# Redesigning an antibody Fv against a Malassezia ribosomal protein/NADH dehydrogenase domain protein

The target was a ribosomal protein/NADH dehydrogenase domain-containing protein from Malassezia, possibly shown here as one domain of the full protein.

Target sequence: MARGARHAATVRAAIAALQADAPAHHMPALTQLVFHVPHKLDNPRLWDLMRRQLPKVVYANPQVDVQVAPTQPNEATSVRVHFANMPERTIVLGDKPASEILRELRTMGRFAHEQR

The binder was an antibody Fv, a heavy chain (H:) paired with a light chain (L:).

Starting binder: VH: QVQLQESGPGLVKPSQTLSLTCTVSGGSDDFGVFFLSWIRQPPGKGLEWIGVILGFRFTVYSPSLKSRVSISWDTSKNQFSLKLSSVTPADTAVYYCARDNDDTPGMTFAYWGQGTMVTVSS VL: QSALTQPPSVSGTPGQSVTISCAGANNGSDDDGPASWYQQLPGTAPKLMIYKEDERPSGIPDRFSGSKSGNTASLTISGLQAEDEADYYCASEGWFFNLVFGTGTKLTVL

Residues were numbered sequentially along each chain, not by an antibody scheme. Binder residues carry the prefix H: or L:, and names without a prefix belong to the target. Structures and outcomes alike were computed, not measured: each effect came from comparing the modelled interface of a mutant with that of the current lead.

The site combined greasy and basic surface. H:F31 and H:F56 covered a helical patch that included A14, L18, P55 and Y59. H:F58 and H:L54 reached M50, and H:F35 and H:P105 lay against W47. H:D100 and H:D102 formed salt bridges with R51. On the light chain, L:W95, L:F96 and L:F97 covered H39, L41 and the V68–P70 strand.

## 1. Mutant L:G33→D

Against the current lead, L:G33→D likely tied on binding, so the lead stayed as it was. This CDR-L1 position had no lasting contact with the target as glycine and gained none as aspartate. A side chain that meets nothing would be expected to change little.

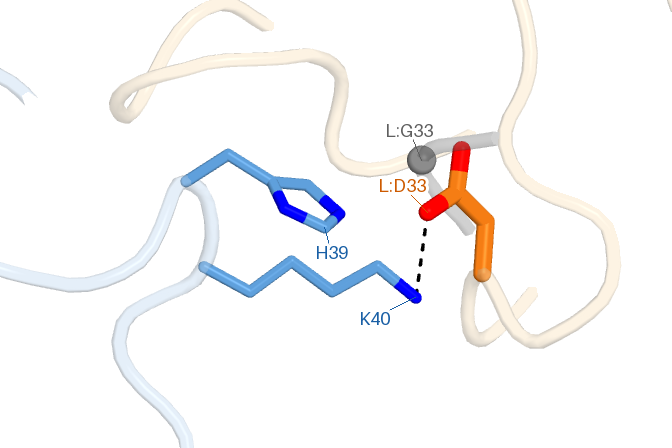
Close-up of L:G33→D, with the old side chain in gray, the new one in orange and target residues H39 and K40 in blue. In every panel, a dashed line is a polar contact in that particular model; the discussion ignores those that don't recur across predictions.

## 2. Mutant H:G106→S with L:W95→Y

When H:G106→S and L:W95→Y were introduced together, predicted binding to the target improved, and the pair became the current lead. In CDR-H3, H:G106 had only grazed W47; H:S106 grazed both W47 and R51. In CDR-L3, L:W95 had rested on H39 and P70, while L:Y95 lay against K40. H:T75 also picked up I15. Tyrosine perhaps suited this basic, partly polar edge because it keeps an aromatic ring and adds a hydroxyl, but the two changes were never separated.

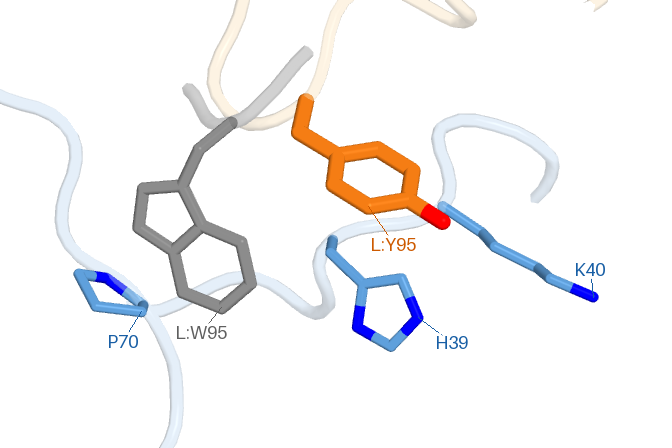
Close-up of L:W95→Y with target residues H39, K40 and P70.

## 3. Mutant H:D30→Q with H:S106→V

H:D30→Q and H:S106→V left what was predicted to be an equally good binder, and the lead was kept. H:D30, in CDR-H1, had made a salt bridge with R52; H:Q30 replaced it with a hydrogen bond to the same residue. H:V106 grazed W47 and R51 just as the serine had. Glutamine has no charge but can still hydrogen-bond, which may be why little was lost.

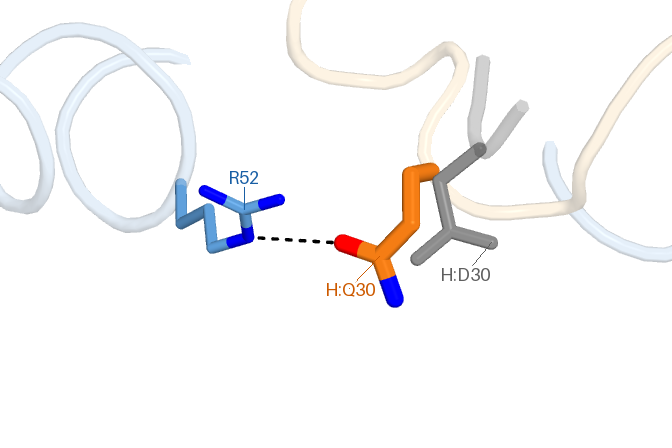
Close-up of H:D30→Q with target residue R52.

## 4. Mutant H:F56→V with H:D100→E

Following H:F56→V and H:D100→E, the complex showed severely impaired predicted binding, and the mutant was dropped. H:F56, in CDR-H2, had filled a pocket lined by I15, L18, P55, V58 and Y59, and H:D100 had held R51 through a salt bridge. The model placed neither replacement reliably, so their new contacts are unknown. Valine is much smaller than phenylalanine and probably filled the pocket poorly, though the longer acid at 100 may have shared the blame.

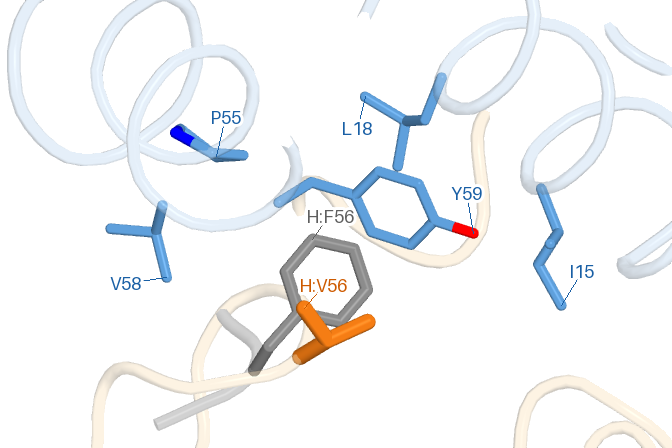
Close-up of H:F56→V with target residues I15, L18, P55, V58 and Y59.

## 5. Mutant H:R57→K

Variant H:R57→K, compared on the target: no change in predicted affinity, and the lead stood. The arginine side chain had hydrogen-bonded to the backbone of V58 and N61 and lain against V58 and P62. Lysine kept V58 and bonded instead to the backbone of P62 and V64. Both side chains are long, positively charged and able to hydrogen-bond, which fits the tie. H:V33 lost its packing on R51 and H:T75 its contact with I15, while L:F96 gained P38.

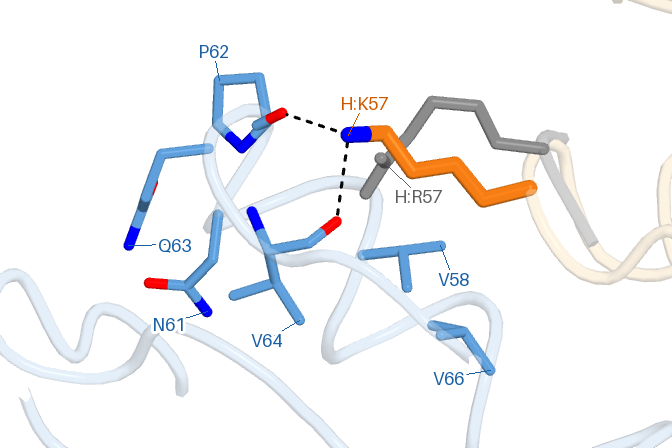
Close-up of H:R57→K with target residues V58, N61, P62, Q63, V64 and V66.

## 6. Mutant H:F31→W with L:F96→W

With H:F31→W and L:F96→W in place, the modelled complex weakened, and the lead was retained. H:F31 had packed against A14 and I15; H:W31 only skimmed A14 and R51. L:F96 had covered V68, whereas L:W96 settled on V37 and P70. The bulkier tryptophan may have fitted less snugly at H:31, but the model cannot divide the loss between the two positions. New hydrogen bonds from H:R57 to the backbone of P62, and from the backbone of L:G94 to H39, did not make up for it.

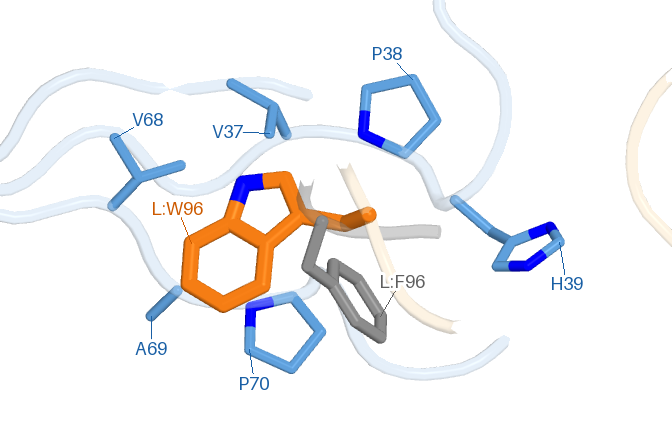
Close-up of L:F96→W with target residues V37, P38, H39, V68, A69 and P70.

## 7. Mutant H:F56→V with H:F58→N

Against the current lead, H:F56→V combined with H:F58→N likely lost on binding, and it was not carried forward. H:V56 kept only Y59 from the phenylalanine's five-residue pocket. H:F58 had covered M50, V66 and V68; H:N58 merely grazed V58 and V64. The binder shifted on the target, and H:L54 let go of M50. Two aromatic side chains had given way to a smaller one and a polar one, a likely poor exchange on so greasy a surface.

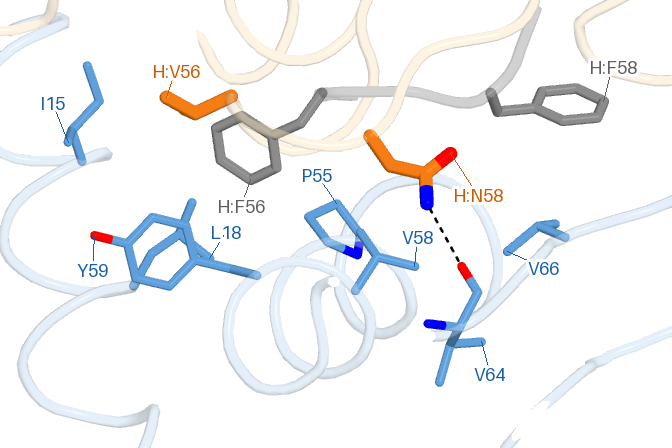
Close-up of H:F56→V and H:F58→N with target residues I15, L18, P55, V58, Y59, V64 and V66.

## 8. Mutant H:F34→L with H:R57→S

When H:F34→L and H:R57→S were introduced into the current lead, predicted binding held steady, so nothing was carried forward. H:F34 had only skimmed R51, and H:L34 only skimmed V11 and L18. H:S57 lost the arginine's hydrogen bonds and kept a faint touch on V58. The binder also shifted, bringing H:F31 onto R52 and K56 and H:V24 onto V11. Those new contacts may have offset what serine gave up.

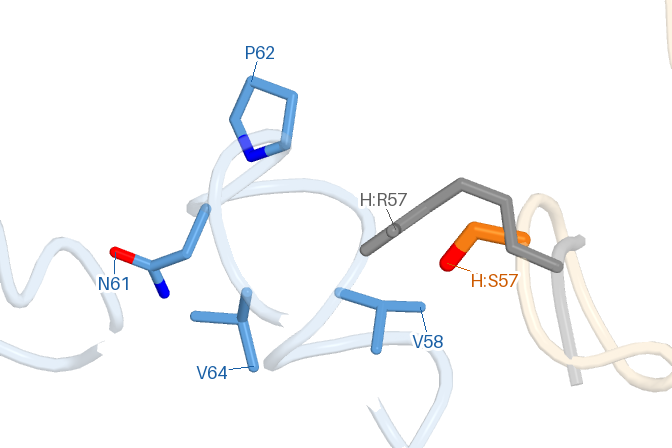
Close-up of H:R57→S with target residues V58, N61, P62 and V64.

## 9. Mutant L:Y95→K with L:F96→N

L:Y95→K and L:F96→N left a far weaker binder by prediction, and the lead remained. L:Y95 had lain on K40 and L:F96 on V68. Neither new side chain was placed with confidence, so the contacts cannot show what replaced them. Lysine would bring positive charge towards K40, and asparagine would put a polar group where an aromatic ring had covered valine; either could plausibly hurt.

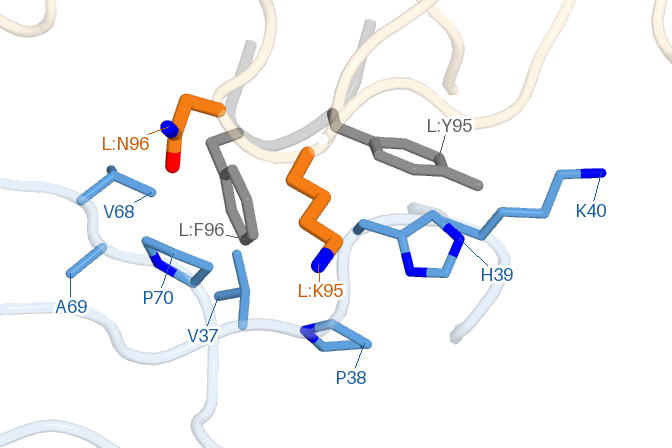
Close-up of L:Y95→K and L:F96→N with target residues V37, P38, H39, K40, V68, A69 and P70.

## 10. Mutant H:G32→F

Following H:G32→F, the complex showed much improved predicted binding, and this mutant became the current lead. H:G32, in CDR-H1, had just brushed R51 and P55. H:F32 packed against L18 and P55, and H:D102 now made a salt bridge with R52 as well as packing on R51. Since this was the only change, the gain belongs to it. The likeliest reason is that a large greasy ring covered greasy surface that glycine had left open.

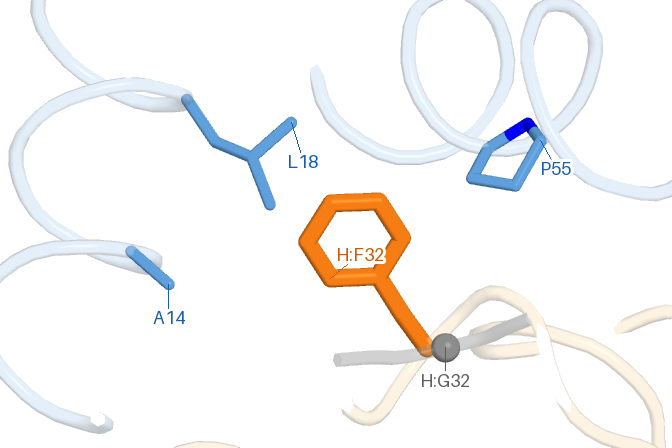
Close-up of H:G32→F with target residues A14, L18 and P55.

## 11. Mutant H:F56→Y with L:Y95→A

Variant H:F56→Y with L:Y95→A, compared on the target: a large loss in predicted affinity, and the lead was unchanged. H:Y56 hydrogen-bonded to the backbone of V58 and Y59 and stayed against both, but gave up L18 and P55. L:A95 still touched H39, with far less side chain to do it. Tyrosine's polar hydroxyl may have suited the greasy pocket poorly, though the loss cannot be assigned to either change.

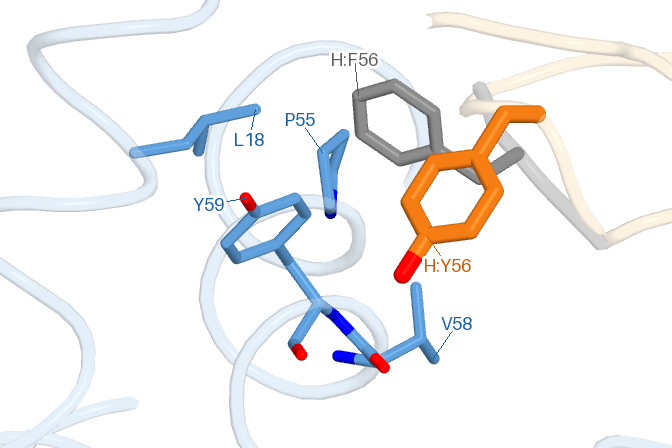
Close-up of H:F56→Y with target residues L18, P55, V58 and Y59.

## 12. Mutant H:D100→Q with H:M107→K

With H:D100→Q and H:M107→K in place, the modelled complex weakened greatly, and the mutant was set aside. H:D100 had formed a salt bridge with R51; H:Q100 only grazed W47. H:M107 had packed on W47, and H:K107 met nothing lasting. The binder shifted, and H:V33 lost both its packing and its backbone hydrogen bond on R51. Glutamine has no negative charge to pair with arginine, which probably contributed.

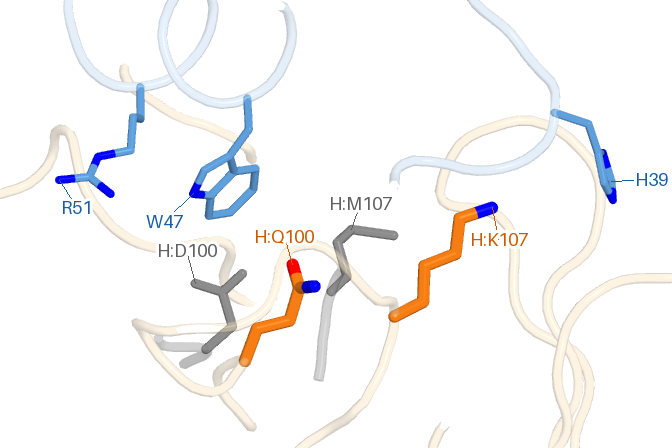
Close-up of H:D100→Q and H:M107→K with target residues H39, W47 and R51.

## 13. Mutant H:D29→L with L:Y95→T

Against the current lead, H:D29→L with L:Y95→T likely lost on binding, so the lead held. H:D29 had only brushed T10 and A14, while H:L29 packed on A14. L:T95 stayed against H39, as the tyrosine had. These contacts do not explain the loss.

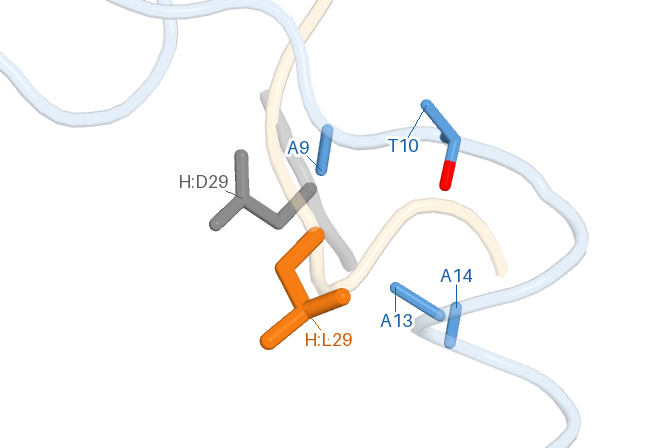
Close-up of H:D29→L with target residues A9, T10, A13 and A14.

## 14. Mutant H:D29→G with H:V60→E

When H:D29→G and H:V60→E were introduced into the current lead, predicted binding improved, and the pair was carried forward. H:G29 still only brushed the helix, at T10, V11 and A14. H:E60 skimmed V68, where the valine had met nothing. L:E93 gained W47, while H:F31 lost A14 and L:F96 lost H39. Such small, mixed shifts do not account for the gain, nor do they show which change brought it.

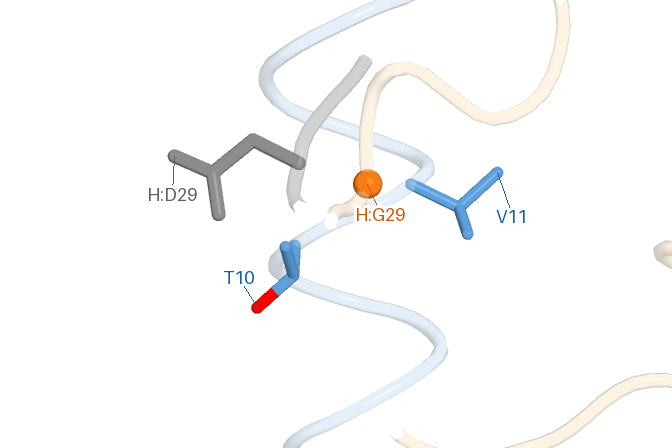
Close-up of H:D29→G with target residues T10 and V11.

## 15. Mutant H:D100→E with H:N101→G

H:D100→E and H:N101→G left a weaker binder by prediction, and the lead stayed. H:E100 kept the salt bridge with R51, but H:G101 lost the backbone hydrogen bond that H:N101 had made to the same residue. The binder shifted, and H:F32 came away from A14 and H:L54 from M50. Glycine's extra flexibility may have loosened the loop, though the longer acid was not tested alone.

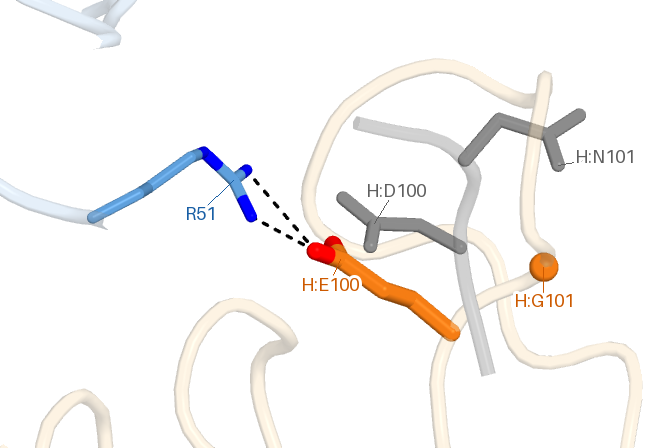
Close-up of H:D100→E and H:N101→G with target residue R51.

## 16. Mutant H:R57→M with L:G94→K

Following H:R57→M and L:G94→K, the complex showed impaired predicted binding, and the lead was kept. H:M57 packed on L54, P55 and V58 but lost the arginine's hydrogen bonds to the backbone of V58 and N61. L:K94 made a backbone hydrogen bond to H39. Elsewhere, H:N101 and H:P105 lost theirs to R51 and W47. Serine at H:57 had also given up the arginine's bonds and still tied, so that loss alone is a weak explanation. Lysine's added positive charge beside a basic edge may have mattered.

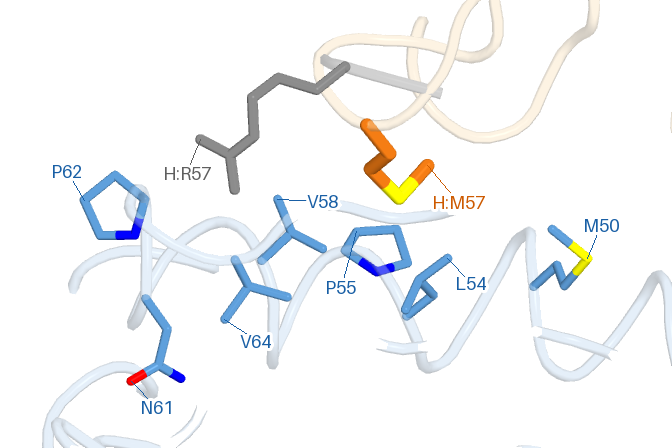
Close-up of H:R57→M with target residues M50, L54, P55, V58, N61, P62 and V64.

## 17. Mutant H:F31→D with L:G33→Y

Variant H:F31→D with L:G33→Y, compared on the target: a large loss in predicted affinity, and the lead was unchanged. H:F31 had packed on V11 and I15; H:D31 touched nothing steadily. L:Y33 did gain K40. The binder shifted, with H:F32 leaving A14 and H:F56 leaving Y59. A charged side chain is a likely poor substitute for a greasy ring here, although the light-chain change was not isolated.

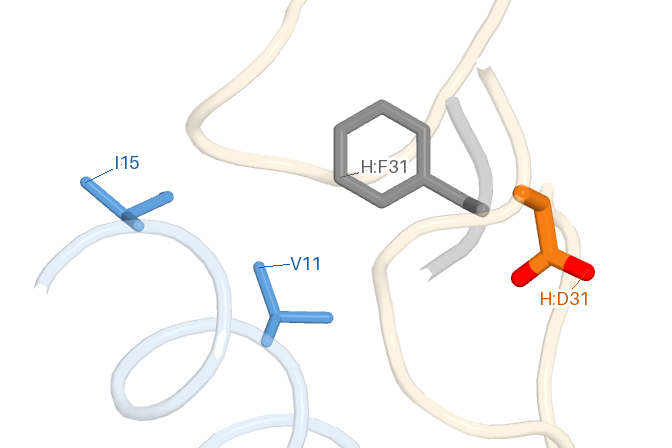
Close-up of H:F31→D with target residues V11 and I15.

## The final lead

The overall best was the mutant from entry 14, predicted to bind far better than the start. It carried H:G106→S, L:W95→Y, H:G32→F, H:D29→G and H:V60→E.

Final binder: VH: QVQLQESGPGLVKPSQTLSLTCTVSGGSGDFFVFFLSWIRQPPGKGLEWIGVILGFRFTEYSPSLKSRVSISWDTSKNQFSLKLSSVTPADTAVYYCARDNDDTPSMTFAYWGQGTMVTVSS VL: QSALTQPPSVSGTPGQSVTISCAGANNGSDDDGPASWYQQLPGTAPKLMIYKEDERPSGIPDRFSGSKSGNTASLTISGLQAEDEADYYCASEGYFFNLVFGTGTKLTVL

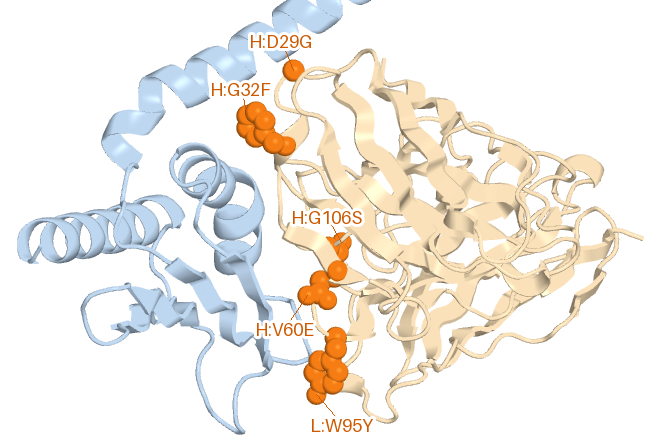
The whole final complex, with the target in pale blue, the binder in pale orange and the side chains that differ from the start as orange spheres.

## What this target wants from a binder

The predictions favor large greasy aromatics over the helical patch around V11, I15, L18 and P55. Phenylalanine at H:32 has the clearest support, because it was tested alone. Phenylalanine at H:31 and H:56 is also favored: every replacement tried there fell in a losing pair. H:F58 and L:F96 look similar over M50 and V68, on thinner evidence.

R51 and R52 favor acids in CDR-H3. Aspartate at H:100 is the safest choice, since glutamate kept the salt bridge in one mutant yet lost in both of its pairings. H:N101 is best left alone, with the same doubt.

Tyrosine at L:95 is favored near H39 and K40, where lysine, alanine and threonine all appeared in losing pairs. H:57 is more forgiving: lysine tied alone and serine tied in a pair, while methionine lost in one. At H:29, glycine appeared in a winning pair and leucine in a losing one, for reasons the contacts leave open.

The predictions advise against shrinking or polarizing the buried aromatics, removing the acid that faces R51, and adding positive charge beside the basic edge at H39 and K40.